Editing a nanobody against a pentatricopeptide repeat protein

The target was a pentatricopeptide repeat-containing protein from Pentapetalae.

Target sequence: MDFLMLITAYGKQGDFIKAKRVLSYMNRNGYVPSVGSHTALMEAYGRGGQYNKGKAVFRRMQTSGPEPSALTYQVILKISVEGNKFKEADAVFEDLIKDEKSPLKPDQNMFHMMIYMHRKAGNYEKARKFFLLNG

Starting nanobody, numbered sequentially: QVQLQESGGGLVQAGGSLRLSCAASGRTDSINLMAWFRQTPGKEREFVAAIGTSNDDPLYADSVKGRLTISRGNAKNTVSLQMNVLKPDDTAVYYCAAFGTDGGINSLYWGQGTQVTVSS

Modelled complex:
Amino acid sequence: MDFLMLITAYGKQGDFIKAKRVLSYMNRNGYVPSVGSHTALMEAYGRGGQYNKGKAVFRRMQTSGPEPSALTYQVILKISVEGNKFKEADAVFEDLIKDEKSPLKPDQNMFHMMIYMHRKAGNYEKARKFFLLNG
Amino acid sequence: QVQLQESGGGLVQAGGSLRLSCAASGRTDSINLMAWFRQTPGKEREFVAAIGTSNDDPLYADSVKGRLTISRGNAKNTVSLQMNVLKPDDTAVYYCAAFGTDGGINSLYWGQGTQVTVSS
């Protein structure tokens, strides 16, 4: 257990300034940030109302690494749904489905988030489709 | 391959002071940061403070700012934690930690811990 605990705590509070400061502190002292550290920063941005910055972290992970984990996808979906970023949440879910070679598949929490989101948006047919796909 | 030895713990009354020290020995060339964490029974370890081994760049947890000061000691790979205006809530086992990176691989070492007890 290392500085990830601290970034995670700030992430849960939405304090993206302090989360970013800890991650920068790690880097300048020679510590390579993990998938978990980047994911915690994403959560901090999302909870702090900085959804575009959280999305930018996610996209950088997809293109330059470290590779997004299952938890990373749960976080980006969660903050997108909570922020009413419906098109962005749909796009993230489609990325998971389209990558047939990835070991990452949507889990029940992700399906539940998509069902909730589409019911909230009034897209009841789409919510039903996600419910049926989940089984 | 890195050993950490804490010292300076003990019993102190609220409002009092203690100074903790930690020395790293063994294969210390790759150590980049030293830090203090603390733990009360039934809770996870909590970050207190960190400082770079080659720079004077401390980082503090919000709960301790203004009361606790981390500094590098005179000896190589030695840090201390000056603890002032102590409160009963500061009662915990204080652990020294050393963070290193060698060949791109992160390492984390822990001391045995030293008990700090603050009585009211």

All structures and outcomes here are model predictions, and none has been tested experimentally.

The first step, D57→F + P58→A in CDR2, gave a far poorer predicted binder. The nanobody's D57 had rested against target Y25, made a backbone hydrogen bond with it and formed a salt bridge with target R28, while P58 only grazed Y25. The variant could not be placed reliably. Losing the charge pair is a plausible cause, though the proline went too.

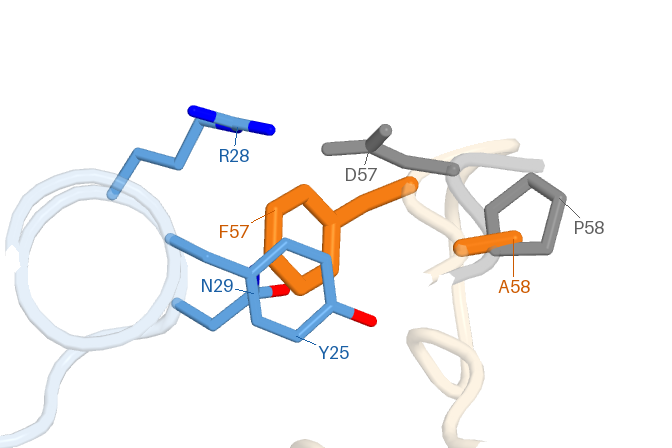
D57→F + P58→A overlaid on the earlier pose near target Y25, R28 and N29, with old side chains gray, new ones orange and target residues blue. Only one of the repeated predictions is pictured each time, with dashes for its possible hydrogen bonds; the text follows the consensus of the predictions, so the two can differ.

G52→R + F99→Y ranked far lower, with no dependable docking. G52 in CDR2 had just brushed target Y25 and N29, and F99 in CDR3 had lain against target D2, F3 and Y31. Arginine may need more room than the glycine site offered, but either edit could have contributed.

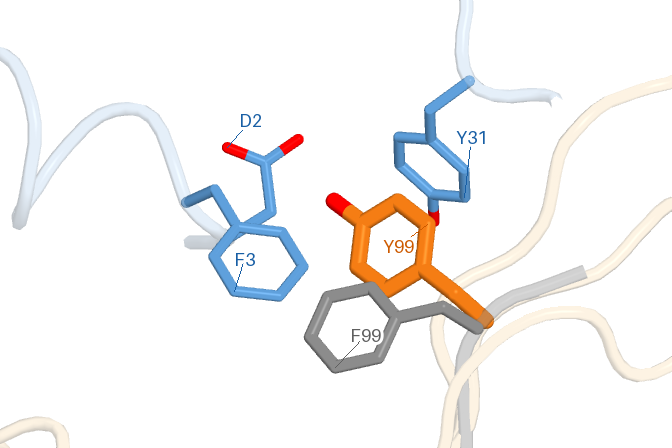
F99→Y overlaid on the earlier pose, beside target D2, F3 and Y31.

I51→L was predicted to be tolerated, ranking about the same, and was not kept. Both similarly sized hydrophobic side chains made only glancing contact with target Y25. The nanobody's K65 also came near the like-charged target R21, with no evident net cost.

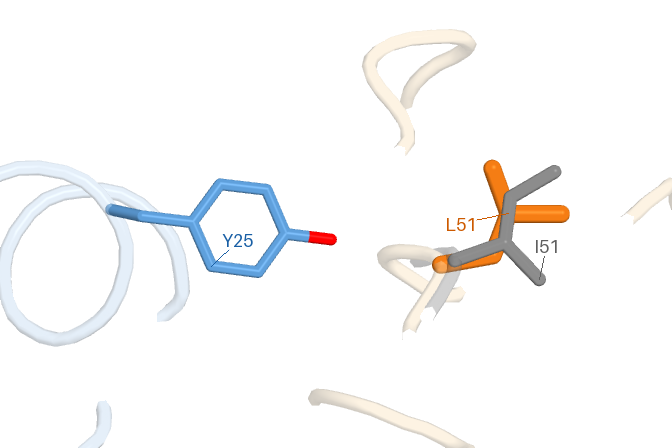
I51→L beside target Y25.

With A50→K + F99→A, predicted affinity fell sharply. A50 in CDR2 had nestled against target F3 and Y25, and the variant's position was uncertain. Putting a long, charged side chain among aromatic rings and removing the nanobody's own ring could each have hurt.

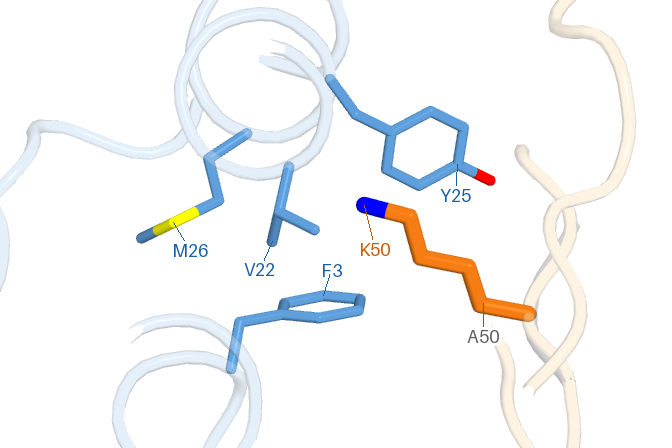
A50→K overlaid on the earlier pose, among target F3, V22, Y25 and M26.

L59→F was predicted to be very damaging. This CDR2 leucine had leaned on target Y25, and no trustworthy arrangement emerged with phenylalanine. Both are hydrophobic, so size or shape was probably the problem.

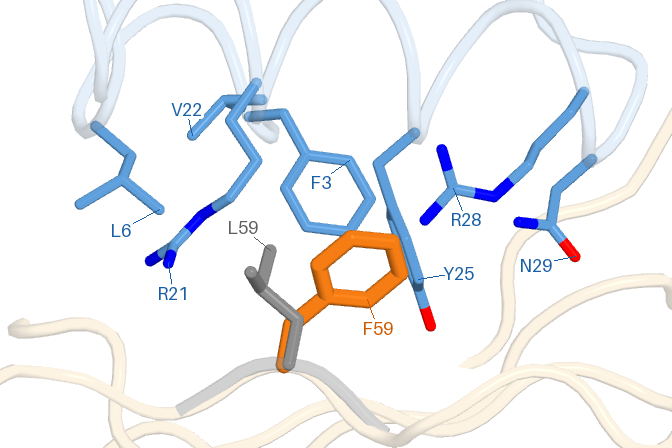
L59→F overlaid on the earlier pose, with target residues including F3, L6 and Y25.

F99→L + L108→F ranked lower. These CDR3 positions had covered the target's N-terminal end, F99 at D2, F3 and Y31, and L108 at M1 and D2. Exchanging their side chains left the docking unclear, suggesting that overall hydrophobicity was not enough.

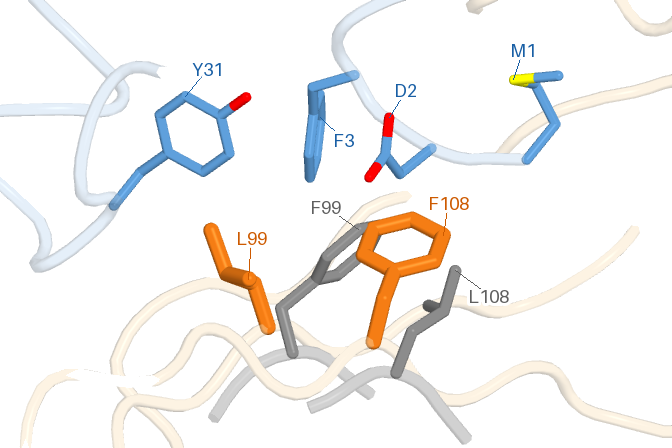
F99→L + L108→F near target M1, D2, F3 and Y31.

N106→A made a much poorer predicted binder. The CDR3 asparagine had sat against target Y31, and the alanine variant had no convincing placement. Alanine offers less surface and no side-chain hydrogen bonding, either of which might have mattered.

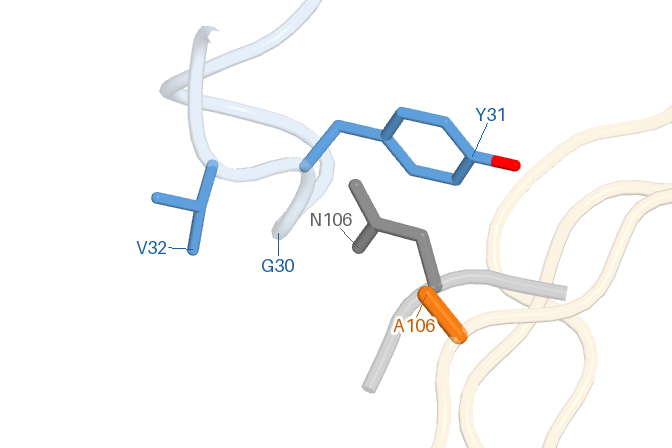
N106→A overlaid on the earlier pose, near target G30, Y31 and V32.

N106→Y also ranked far lower. A ring might seem a natural partner for target Y31, yet the modelled complex was again unreliable. Together with alanine, this suggested a preference for a compact polar side chain.

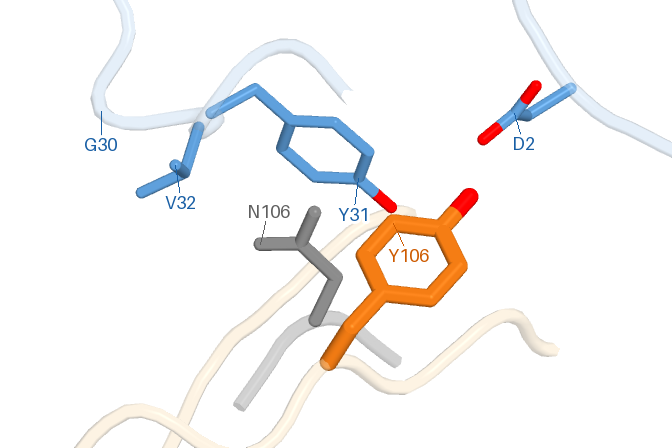
N106→Y overlaid on the earlier pose, near target D2, G30, Y31 and V32.

G100→V raised predicted affinity, and the variant became the working design. This CDR3 position only skimmed target Y31 before and after, so its contacts did not explain the gain. Valine restricts the backbone more than glycine and may have steadied the loop.

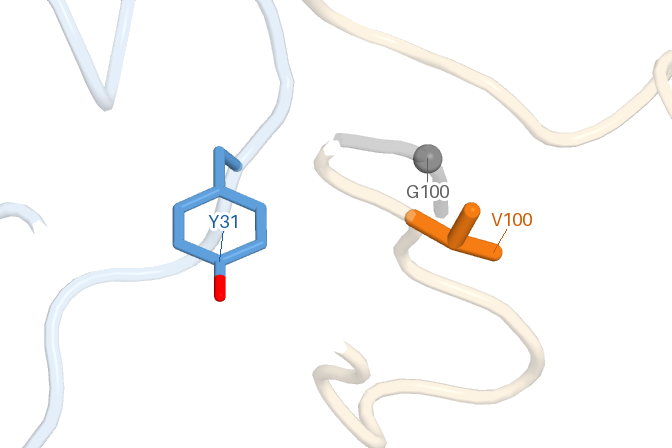
G100→V beside target Y31.

D57→S + L59→Y was predicted to be severely damaging. In the working design, D57 engaged target Y25 and R28 and also hydrogen-bonded to N29, while L59 still touched Y25. The variant's placement was unresolved. It combined two features of earlier losses, removal of the acid and a ring at 59, so their shares could not be separated.

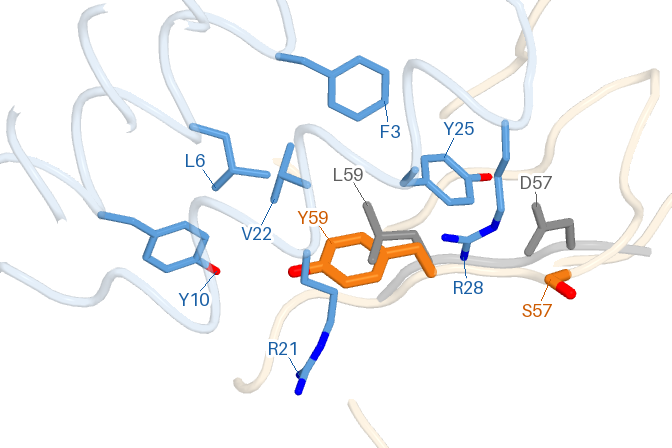
D57→S + L59→Y overlaid on the earlier pose, with target residues including R21, Y25 and R28.

N106→S + L108→S was a better predicted binder and replaced the working design. By then N106 both touched target Y31 and hydrogen-bonded to the backbone of target V32. Serine preserved both interactions, consistent with a need for a small polar residue. S108 gave up leucine's packing against target M1 and D2, merely brushing M1.

Elsewhere, the nanobody's N32 in CDR1 settled against target G30 and Y31 and gained a hydrogen bond to the G30 backbone, while the nanobody's T101 lost its own. The benefit may have come from this rearrangement, but neither serine was tried alone.

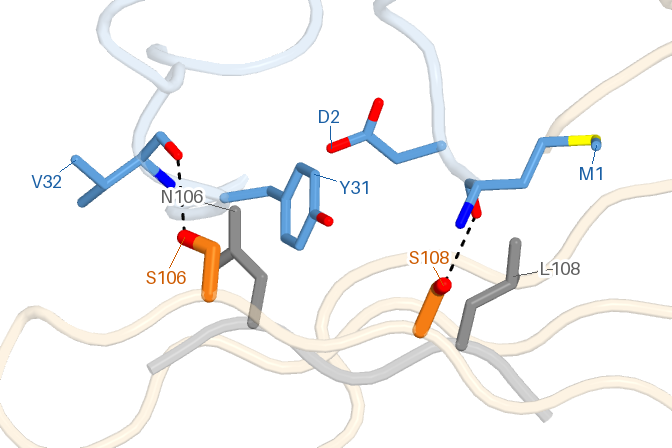
N106→S + L108→S near target M1, D2, Y31 and V32.

L33→I + S107→R ranked higher, and both edits were carried forward. I33 in CDR1 met the same target residues as leucine, namely F3, Y25, N29 and Y31. Position 107 in CDR3 stayed on the fringe of Y31, and the nanobody's F47 lost contact with target F3. These contacts offered no clear explanation, although isoleucine's branching might fit the aromatic patch better.

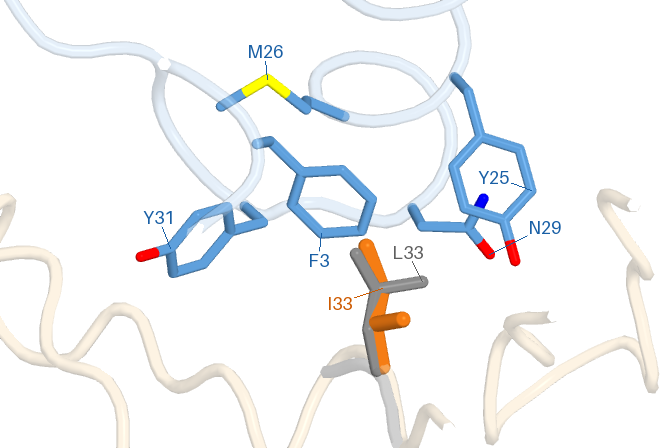
L33→I among target F3, Y25, M26, N29 and Y31.

With R107→D, predicted affinity fell. Both residues scarcely reached target Y31, so no lost contact accounted for it. The charge reversal may have acted at a distance or altered the loop. Arginine was preferred to aspartate, which did not establish that it beat the original serine.

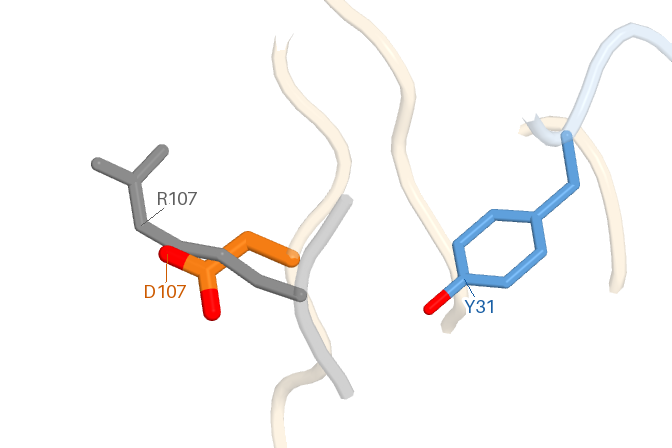
R107→D beside target Y31.

T101→E gave a far poorer predicted binder. In the working design, this CDR3 threonine lay against target V32 and hydrogen-bonded to its backbone. The glutamate variant could not be positioned with any certainty. Its side chain is longer and cannot normally donate a hydrogen bond, which may suit that backbone poorly.

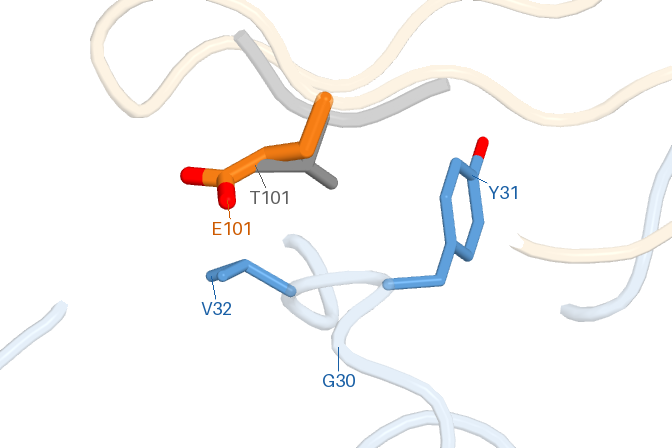
T101→E overlaid on the earlier pose, near target G30, Y31 and V32.

G52→Y + R107→Y ranked much lower and produced no credible docking. G52 had by then formed a backbone hydrogen bond with target Y25, whereas R107 was peripheral. As with arginine earlier, crowding at 52 seemed likely, though both cases included another edit.

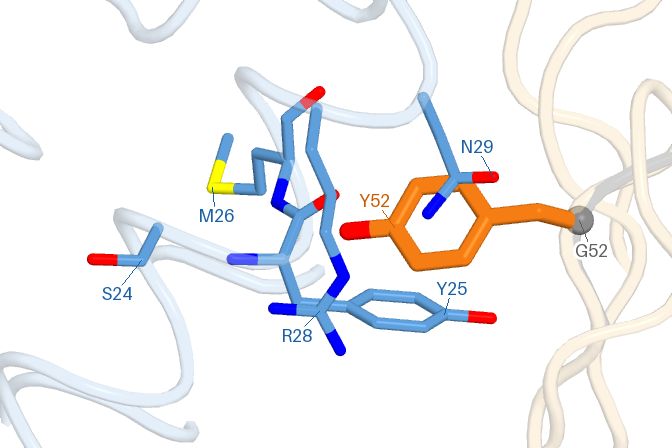
G52→Y overlaid on the earlier pose, with target residues including Y25, R28 and N29.

I33→M + F99→Y was predicted to be damaging. Methionine retained all of isoleucine's target partners, while Y99 kept target F3 and Y31 but lost D2. That lost contact or methionine's flexibility might explain the drop. Tyrosine at 99 could still dock here, which hinted that G52→R had contributed to the earlier, larger fall.

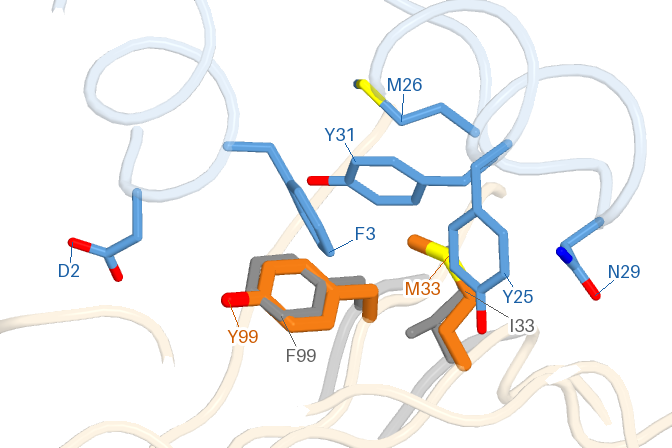
I33→M + F99→Y with target residues including D2, F3, Y25 and Y31.

F99→N + S108→E lowered predicted affinity steeply. N99 held on to target Y31 but lost D2 and F3. E108 went beyond serine's light touch on Y31, hydrogen-bonding to it and to the backbone of target M1, which it also lay against. However, its negative charge sat close to target D2.

The nanobody's T101 regained its bond to target G30, but its N32 lost packing with target G30 and Y31, and its I33 with target Y25. The new hydrogen bonds apparently could not offset the lost packing and charge repulsion.

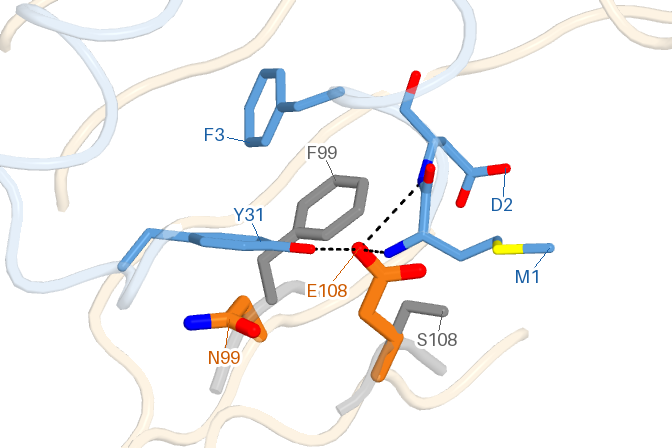
F99→N + S108→E near target M1, D2, F3 and Y31.

The best design overall carried L33→I + G100→V + N106→S + S107→R + L108→S. It ranked far higher than the start, and its predicted interface was moderately confident.

Final nanobody: QVQLQESGGGLVQAGGSLRLSCAASGRTDSINIMAWFRQTPGKEREFVAAIGTSNDDPLYADSVKGRLTISRGNAKNTVSLQMNVLKPDDTAVYYCAAFVTDGGISRSYWGQGTQVTVSS

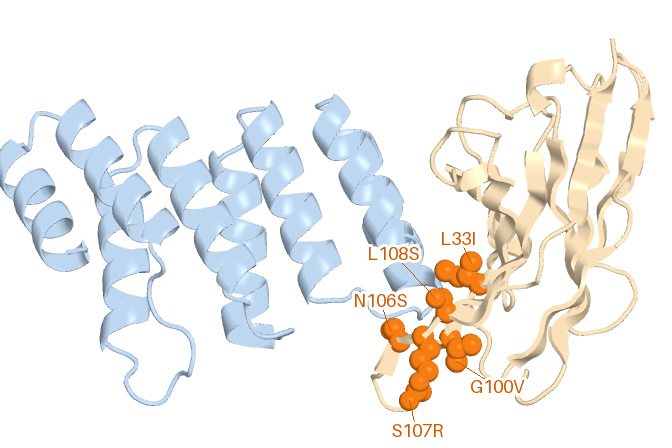
The whole final complex, with the target pale blue, the nanobody pale orange and side chains that differ from the start as orange spheres.

The predictions favor a binder that covers target F3, Y25 and Y31 with well-fitted hydrophobic side chains: isoleucine at 33, leucine at 59 and phenylalanine at 99. Every variant replacing F99 ranked lower, though always with a second edit. In CDR2, they favor small A50 and G52 beside target Y25, and acidic D57 facing target R28. The framework adds a salt bridge from D62 to target K18, F47 against target L6, and R45 and W110 against target M1, none of them probed by an edit.

Along the target's loop, the models favor compact polar residues that hydrogen-bond to its backbone, with the nanobody's N32 at target N29 and G30, and its T101 and S106 at target V32. Valine was preferred to glycine at 100, and serine served at 108. The predictions argue against rings at 59 and 106, alanine at 106, and acids at 101 and 107. Paired edits also caution against bulk at 50 or 52, losing D57, and an acid at 108 beside target D2.